Client: What is the target, and where does the binder sit?

Consultant: It is a probable 2-(5''-triphosphoribosyl)-3'-dephosphocoenzyme-A synthase from Streptococcus. The site spans helices and loops, mixing hydrophobic side chains with polar and charged ones. Every structure and binding effect we discuss is computed, not measured.

Client: The target sequence is: MISQQKIAIFSQLATKALLYEVTLTPKPGLVDSANNGSHTDMNLTTFLDSTQALAPHFQRYVELGYKHHQKKPQELFNLLRQEGILAEKAMFQATNGINTHKGVNFSFALLLGSTGAHLAKHPELLEKATFTAADSQAICQAIIPMTSHLIEIDLGDLQSKRELTYGEKLYLHYGIKGPRGEASQGYPSVWKKSLPYLRQLAKAEMTSRERQLRLLVFLMTFVEDANLIHRGSIEDLYQVRADSQILLKKATHFEHLVANLERYNQSMVERNLSPGGSADLLALSFYFAFLEKLL

My starting design, an 81-residue minibinder, is: SEVKREIERAARELARILDRIMDGDLSNDEIDRLIREADEIERRLDRLYDRTPPGNYKRKIKSLKTIAGQRRAVLRLFRVR

Here is the predicted structure of the unmutated complex.
């Protein structure tokens, strides 16, 4: 028997991750505690209302994974998807139709469901254990068989289609798989890149805010950010990646990084750019960071 | 002027609250104390708003009131239990 209180910690850490992401400041082009970035239809309060609406569903994702850990991976996926539809409806109702967290809700359905399944197999983790890097990797990798059907791309079929979706164009022309590609590969941007980077930052003397901002900029150096491409172009993505590499390289002092990010935000707003895909992966990374005690 | 000094004071206080939020590891007791601080700042800004004539200062006061409310809302969502 698992108590709701012991499971509630994991859903609470996921909502904490959403709160960390939206309050972190300055974030170029994104909604933060200082401004709305490139967004005209949402603000900080919109994200808070959305987070509050998602919280009960985050609890349900963990419960579903824990209860149904012995089901076939695609069957667990279907249960999580059904709850995810309810979560998305609650999010849109709370925000009057504004898409604040649709992508991150999808990802947390998978990651929290996988967390629940992992806890069922490793019940000692409920009893004050800190998660290891191996736990984080296992949680992410268990998503691969749950999502193998989401990437079904036949290049011949795409080339023969009269009309392509935006995502199909990105894949056909640039090989960019977007958020489905992250899920189908078990979120390699998180467990292979962001978490190792954050573990290195945790060895250095720096504030939590500094670690968080450096992680955001690090993600911006490599993430295939479909939201950014949609707002601008593929060329804008590559320019933002190059700029982000320079921002990190020149960030010898935290105060310089903050000032440079504030200036870069002005450029992003003028260009109508927002790295929403990097923001989503940042929130997912914060969740694991809390589990591993890295934040 | 008095209005300008009160605006600057409120802005500094709200900045310190944000810095504490971003540093993380907030206990419920700390959260409750910070909520009370945000509430007091907002009440002071309400009184200042009422006695400030239309213009740039009044718009800044309204902006700071919104920020105070947002930081209270963030803090409430950080509370565990």
């Amino acid at each position: 028997m698992i108590s709701q209180q012991k499971i509630a910690i994991f859903s609470q850490l996921a909502t904490k991750a959403l709160l960390y992401e939206v309050t972190l400041t300055p974030k170029p082009g994104l909604v933060d505690s200082a401004n709305n970035g490139s967004h005209t239809d949402m603000n900080l309060t919109t994200f808070l209302d959305s987070t509050q609406a998602l919280a009960p569903h985050f609890q349900r994702y963990v419960e579903l994974g824990y209860k149904h850990h012995q089901k076939k991976p695609q069957e667990l996926f279907n249960l999580l998807r059904q709850e995810g539809i309810l979560a998305e409806k609650a999010m849109f109702q709370a925000t009057n139709g504004i898409n604040t967290h649709k992508g991150v809700n999808f990802s947390f359905a998978l990651l929290l469901g996988s967390t629940g399944a992992h806890l069922a197999k490793h019940p000692e983790l409920l009893e004050k254990a800190t998660f290891t890097a191996a736990d984080s990797q296992a949680i992410c990798q268990a998503i691969i068989p749950m999502t193998s059907h989401l990437i079904e791309i036949d290049l011949g079929d795409l080339q023969s289609k009269r009309e392509l979706t935006y995502g199909e164009k990105l894949y056909l022309h640039y090989g960019i798989k977007g958020p489905r590609g992250e899920a189908s590969q078990g979120y390699p941007s998180v467990w292979k890149k962001s978490l190792p980077y954050l573990r290195q930052l945790a060895k250095a003397e720096m504030t939590s805010r500094e670690r968080q901002l450096r992680l955001l900029v690090f993600l911006m150096t490599f993430v295939e950010d479909a939201n950014l491409i949609h707002r601008g172009s593929i060329e804008d993505l590559y320019q933002v990646r190059a700029d982000s590499q320079i921002l990190l390289k020149k960030a010898t002092h935290f105060e310089h990084l903050v000032a440079n990010l504030e200036r870069y935000n002005q450029s992003m707003v003028e260009r109508n750019l927002s790295p929403g895909g990097s923001a989503d992966l940042l929130a997912l990374s914060f969740y694991f960071a809390f589990l591993e005690k890295l934040l | 002027s008095e209005v300008k000094r009160e605006i600057e004071r409120a802005a500094r206080e709200l900045a310190r609250i944000l810095d504490r939020i971003m540093d993380g590891d907030l206990s419920n007791d700390e959260i409750d104390r910070l909520i009370r601080e945000a509430d007091e700042i907002e009440r002071r800004l309400d009184r200042l708003y009422d006695r400030t004539p239309p213009g740039n200062y009044k718009r800044k006061i309204k902006s700071l009131k919104t920020i105070a409310g947002q930081r209270r809302a963030v803090l409430r969502l950080f509370r565990v239990r």

What does Leu18Met do? The binder's Leu18, in helix 1, rests against target Ser33.

Consultant: This variant is far less likely to bind, by the model. No reliable placement emerges, so contacts cannot explain why. Perhaps flexible methionine cannot stand in for branched leucine.

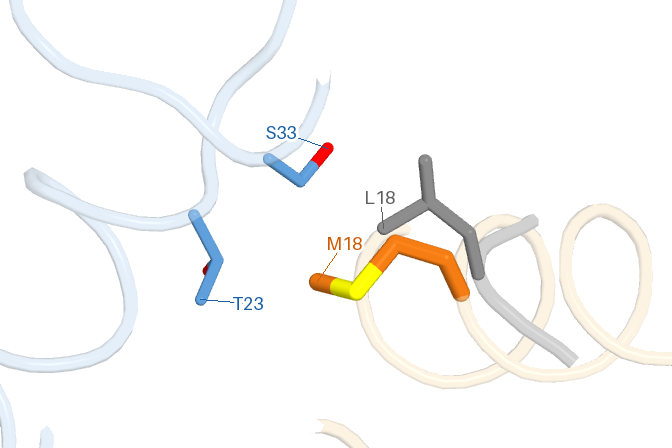
Leu18Met near target Thr23 and Ser33, with the old side chain gray, the new one orange and target residues blue. The close-ups each come from a single predicted structure, whose polar contacts are dashed; the discussion ignores those that don't recur across predictions.

Client: And Gln70Phe, in helix 3? The glutamine touches target Leu44.

Consultant: It is predicted to be beneficial. Phe70 keeps that contact and adds target Ser33, probably because a ring covers this surface better than a polar amide. Binder Leu18 also shifts from Ser33 to target Thr23 and Arg209. This becomes the parent sequence, the best so far and the base for mutations.

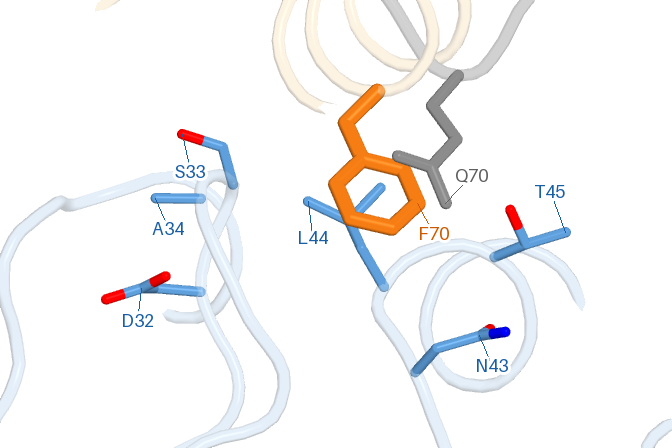
Gln70Phe with target Ser33, Ala34, Asn43, Leu44 and Thr45.

Client: What about Ile67Thr, where helix 3 meets target Ala34?

Consultant: That is predicted to be neutral, so the parent sequence stays. Threonine only grazes target Ser33 and Ala34, suggesting that isoleucine's bulk contributes little.

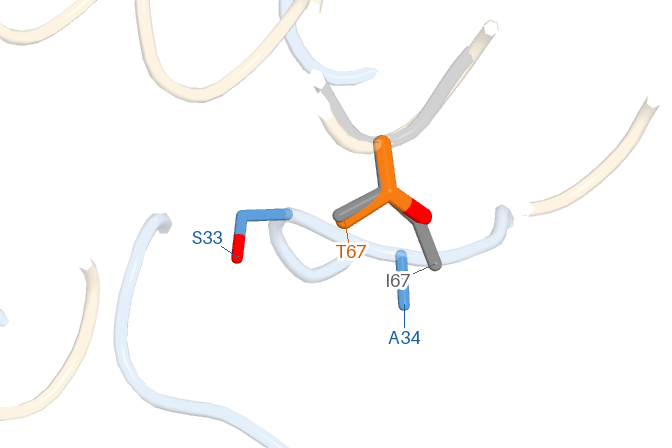
Ile67Thr beside target Ser33 and Ala34.

Client: How does Glu8Arg + Ile67Thr + Leu77Tyr fare? Glu8, in helix 1, has no lasting target contact. Ile67 touches target Ala34, and Leu77, in helix 3, touches target Leu19, Leu48 and Gln52.

Consultant: The modelled interaction gets much stronger, and all three mutations enter the parent sequence. Tyr77 gives up Leu48, keeps Leu19 and Gln52, and hydrogen-bonds to the Gln52 backbone. Thr67 touches Ala34, Arg8 has no steady partner, and binder Phe70 gains target Ala34, Asn43 and Thr45. Tyrosine's pairing of ring and hydroxyl may help, but its effect is not isolated.

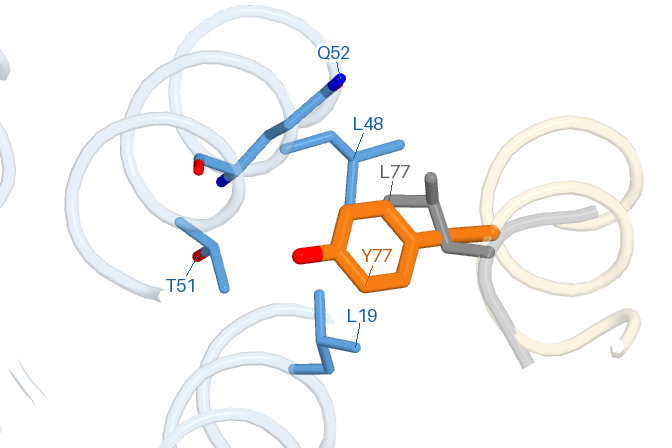
Leu77Tyr among target Leu19, Leu48, Thr51 and Gln52.

Client: What happens with Phe70Ile? The ring now lies against target Ser33, Ala34, Asn43, Leu44 and Thr45.

Consultant: By the score, the variant is far inferior. Isoleucine loses Asn43 and Thr45, and binder Ile21 loses its backbone hydrogen bond to target Tyr20. Hydrophobicity alone seems insufficient without the ring's reach.

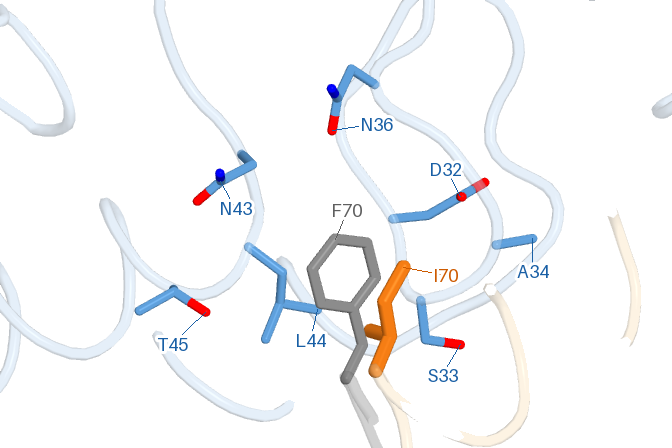
Phe70Ile with target Ser33, Ala34, Asn43, Leu44 and Thr45.

Client: And Asp23Ser + Arg71Tyr + Ala73Tyr? Asp23, in helix 1, hydrogen-bonds to target Ser208. In helix 3, Arg71 presses against and hydrogen-bonds to target Ser33, while Ala73 brushes target Thr45 and Leu48.

Consultant: Together they are predicted to destabilize the complex greatly. Tyr71 keeps both Ser33 interactions and Tyr73 settles against Leu48, but Ser23 drops the Ser208 bond. New hydrogen bonds appear elsewhere, while binder Phe70 trades target Ala34, Asn43 and Thr45 for Thr23. The losses may outweigh the gains, though no single mutation can be blamed.

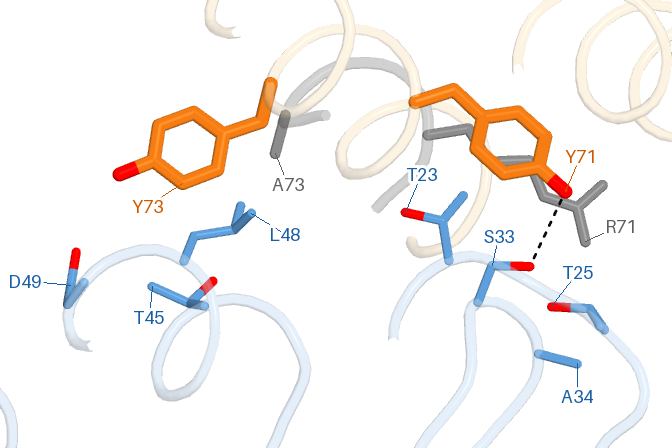
Arg71Tyr + Ala73Tyr near target Ser33, Thr45 and Leu48.

Client: What of Leu18Phe? In the parent sequence, Leu18 contacts target Thr23, Thr25 and Arg209.

Consultant: The modelled interaction gets much weaker. The binder adopts another pose, with Phe18 against target Ala242, Gln245 and Ile246. The ring may be too bulky for leucine's place.

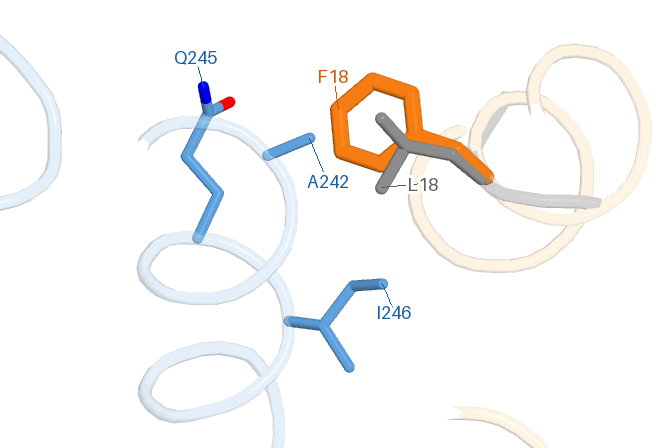
Leu18Phe with target Ala242, Gln245 and Ile246, the earlier binder overlaid on the variant's pose.

Client: Consider Asp23Val + Phe70Trp + Val74Ala. Asp23 bonds to target Ser208, Phe70 covers the patch around target Ser33 and Leu44, and Val74, in helix 3, touches target Thr23 and Leu44.

Consultant: This combination is far inferior by the score. Val23 cannot make the side-chain hydrogen bond, and Ala74 hardly reaches the target. Trp70 adds target Asn35 and Asn36 but loses Thr45, and binder Ile21 loses its bond to target Tyr20. Any of the three mutations could be responsible.

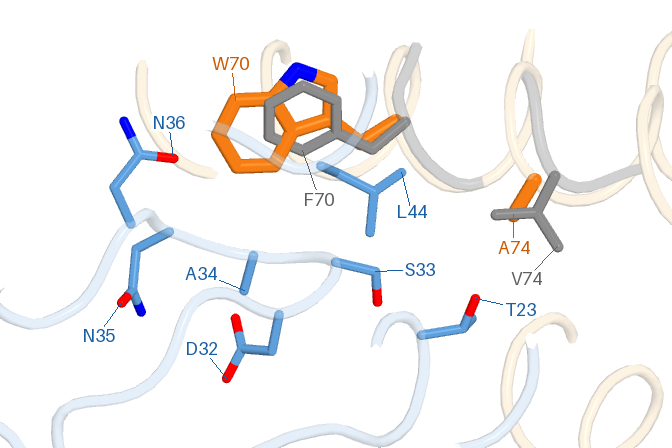
Phe70Trp + Val74Ala with target Thr23, Ser33, Asn35, Asn36 and Leu44.

Client: What about Met22Glu + Arg33Glu + Phe78Trp? Met22, in helix 1, nestles among target Tyr20, Thr23, Leu24, Arg209 and Gln212. The binder's Arg33, in helix 2, has no steady target contact, and Phe78, in helix 3, meets target Leu19 and Tyr20.

Consultant: By the model, binding is far less likely, and no dependable pose is found. A charge in methionine's largely nonpolar niche could be costly, as could a larger ring at 78, but these effects cannot be separated.

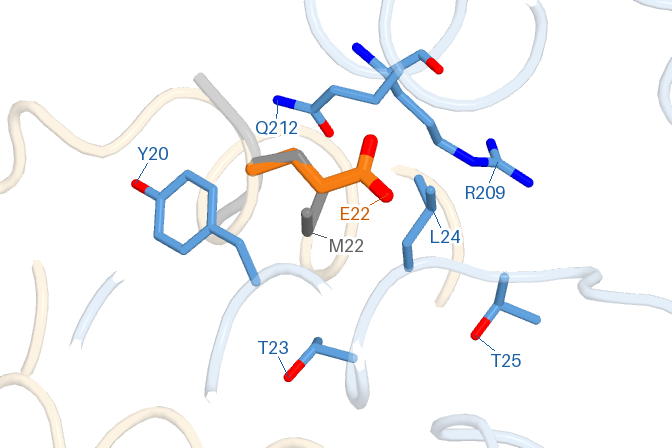
Met22Glu overlaid on the earlier design's pose, near target Tyr20, Leu24, Arg209 and Gln212.

Client: And Leu18His, replacing the leucine against target Thr23, Thr25 and Arg209?

Consultant: It is predicted to be strongly deleterious. Histidine keeps those neighbours, adds target Leu24, and hydrogen-bonds to Arg209 and the Thr25 backbone, but binder Phe70 loses target Asn43 and Thr45. The new bonds may not repay the cost of burying a polar ring.

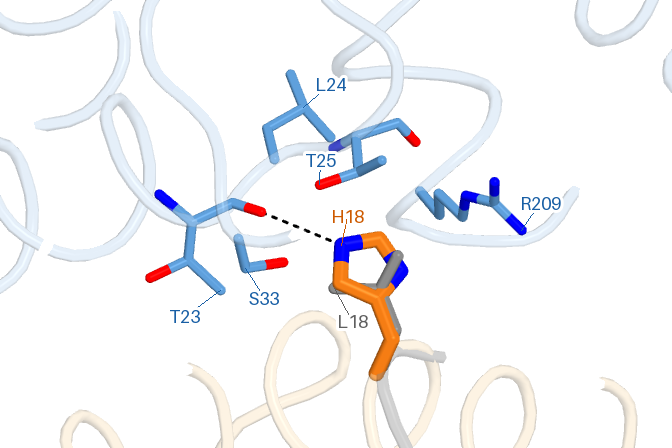
Leu18His among target Thr23, Leu24, Thr25 and Arg209.

Client: What does Ala15Asp do? This helix 1 alanine makes no consistent target contact.

Consultant: It is predicted to stabilize the complex, and it joins the parent sequence. Asp15 forms a salt bridge with target Arg209. That charge pairing probably explains the gain, even though binder Phe70 loses target Ala34.

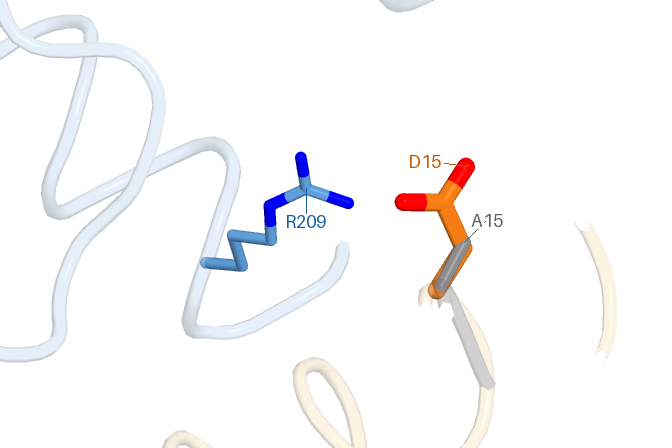
Ala15Asp beside target Arg209.

Client: How about Leu18Arg? The leucine still touches target Thr23, Thr25 and Arg209.

Consultant: The model makes this variant far less likely to bind and gives it no trustworthy placement. A long, positive side chain may fit poorly and repel Arg209.

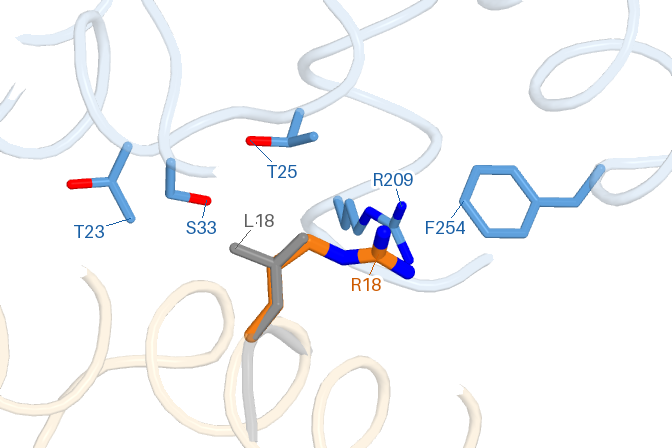
Leu18Arg overlaid on the earlier design's pose, near target Thr23, Thr25 and Arg209.

Client: And Val74Pro, where valine meets target Thr23 and Leu44?

Consultant: The modelled interaction is about unchanged, so the parent sequence keeps valine. Pro74 touches target Leu48 instead. Proline usually strains a helix, and the contacts do not clearly explain this tolerance.

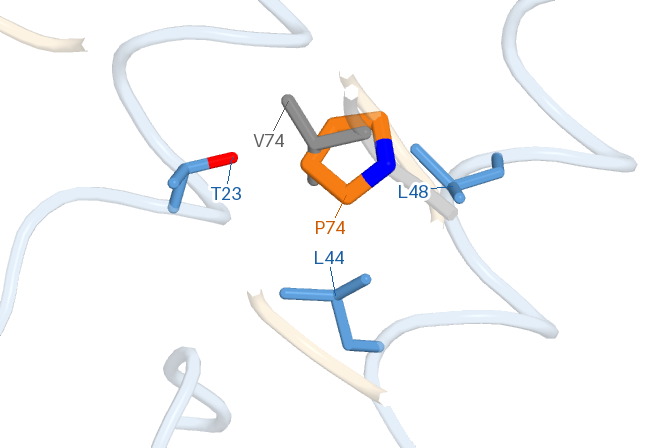
Val74Pro with target Thr23, Leu44 and Leu48.

Client: What about Arg71Lys? Arginine both lies against target Ser33 and hydrogen-bonds to it.

Consultant: The mutation is predicted to be highly deleterious. Lysine keeps the charge and a hydrogen bond but loses the packing, suggesting that arginine's broad, flat tip matters.

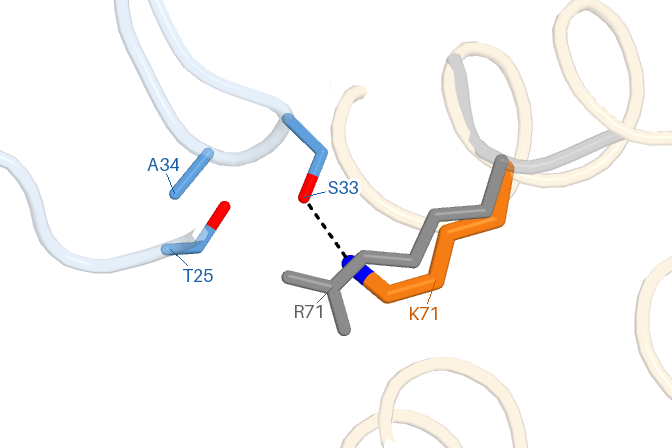
Arg71Lys near target Thr25, Ser33 and Ala34.

Client: Which design is best overall?

Consultant: The one carrying Glu8Arg + Ala15Asp + Ile67Thr + Gln70Phe + Leu77Tyr. It is far superior to the start by the score, with a confidently predicted interface. Its sequence is: SEVKREIRRAARELDRILDRIMDGDLSNDEIDRLIREADEIERRLDRLYDRTPPGNYKRKIKSLKTTAGFRRAVLRYFRVR

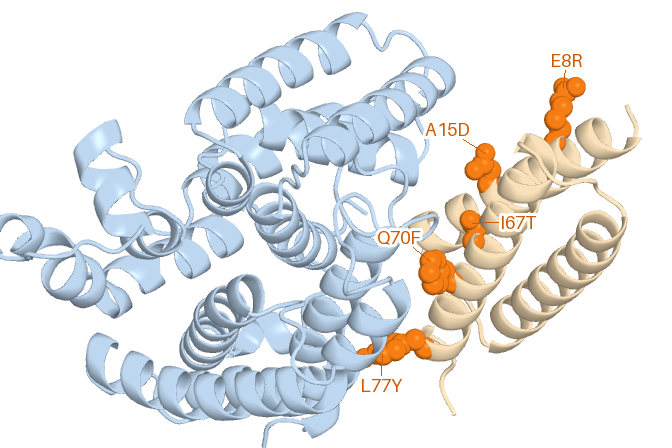
The final complex, with the target pale blue, the binder pale orange and side chains that differ from the start as orange spheres.

Client: So what does this target want from a binder?

Consultant: On helix 1, the predictions favor leucine at 18, against target Thr23, Thr25 and Arg209, and acidic side chains nearby: binder Asp15 and Asp19 both form salt bridges with Arg209. The best design also keeps Met22 in its niche and Asp23 bonded to target Ser208, though neither is tested alone.

On helix 3, they favor phenylalanine at 70, spanning target Ser33 and Leu44, and arginine at 71 against Ser33. Aromatic Tyr77 and Phe78 cover target Leu19, with their separate contributions uncertain. Positions 67 and 74 appear more forgiving.

They disfavor methionine, phenylalanine, histidine or arginine at 18, isoleucine at 70 and lysine at 71. At these positions, side-chain shape seems to matter more to predicted binding than similar chemistry or extra hydrogen bonds.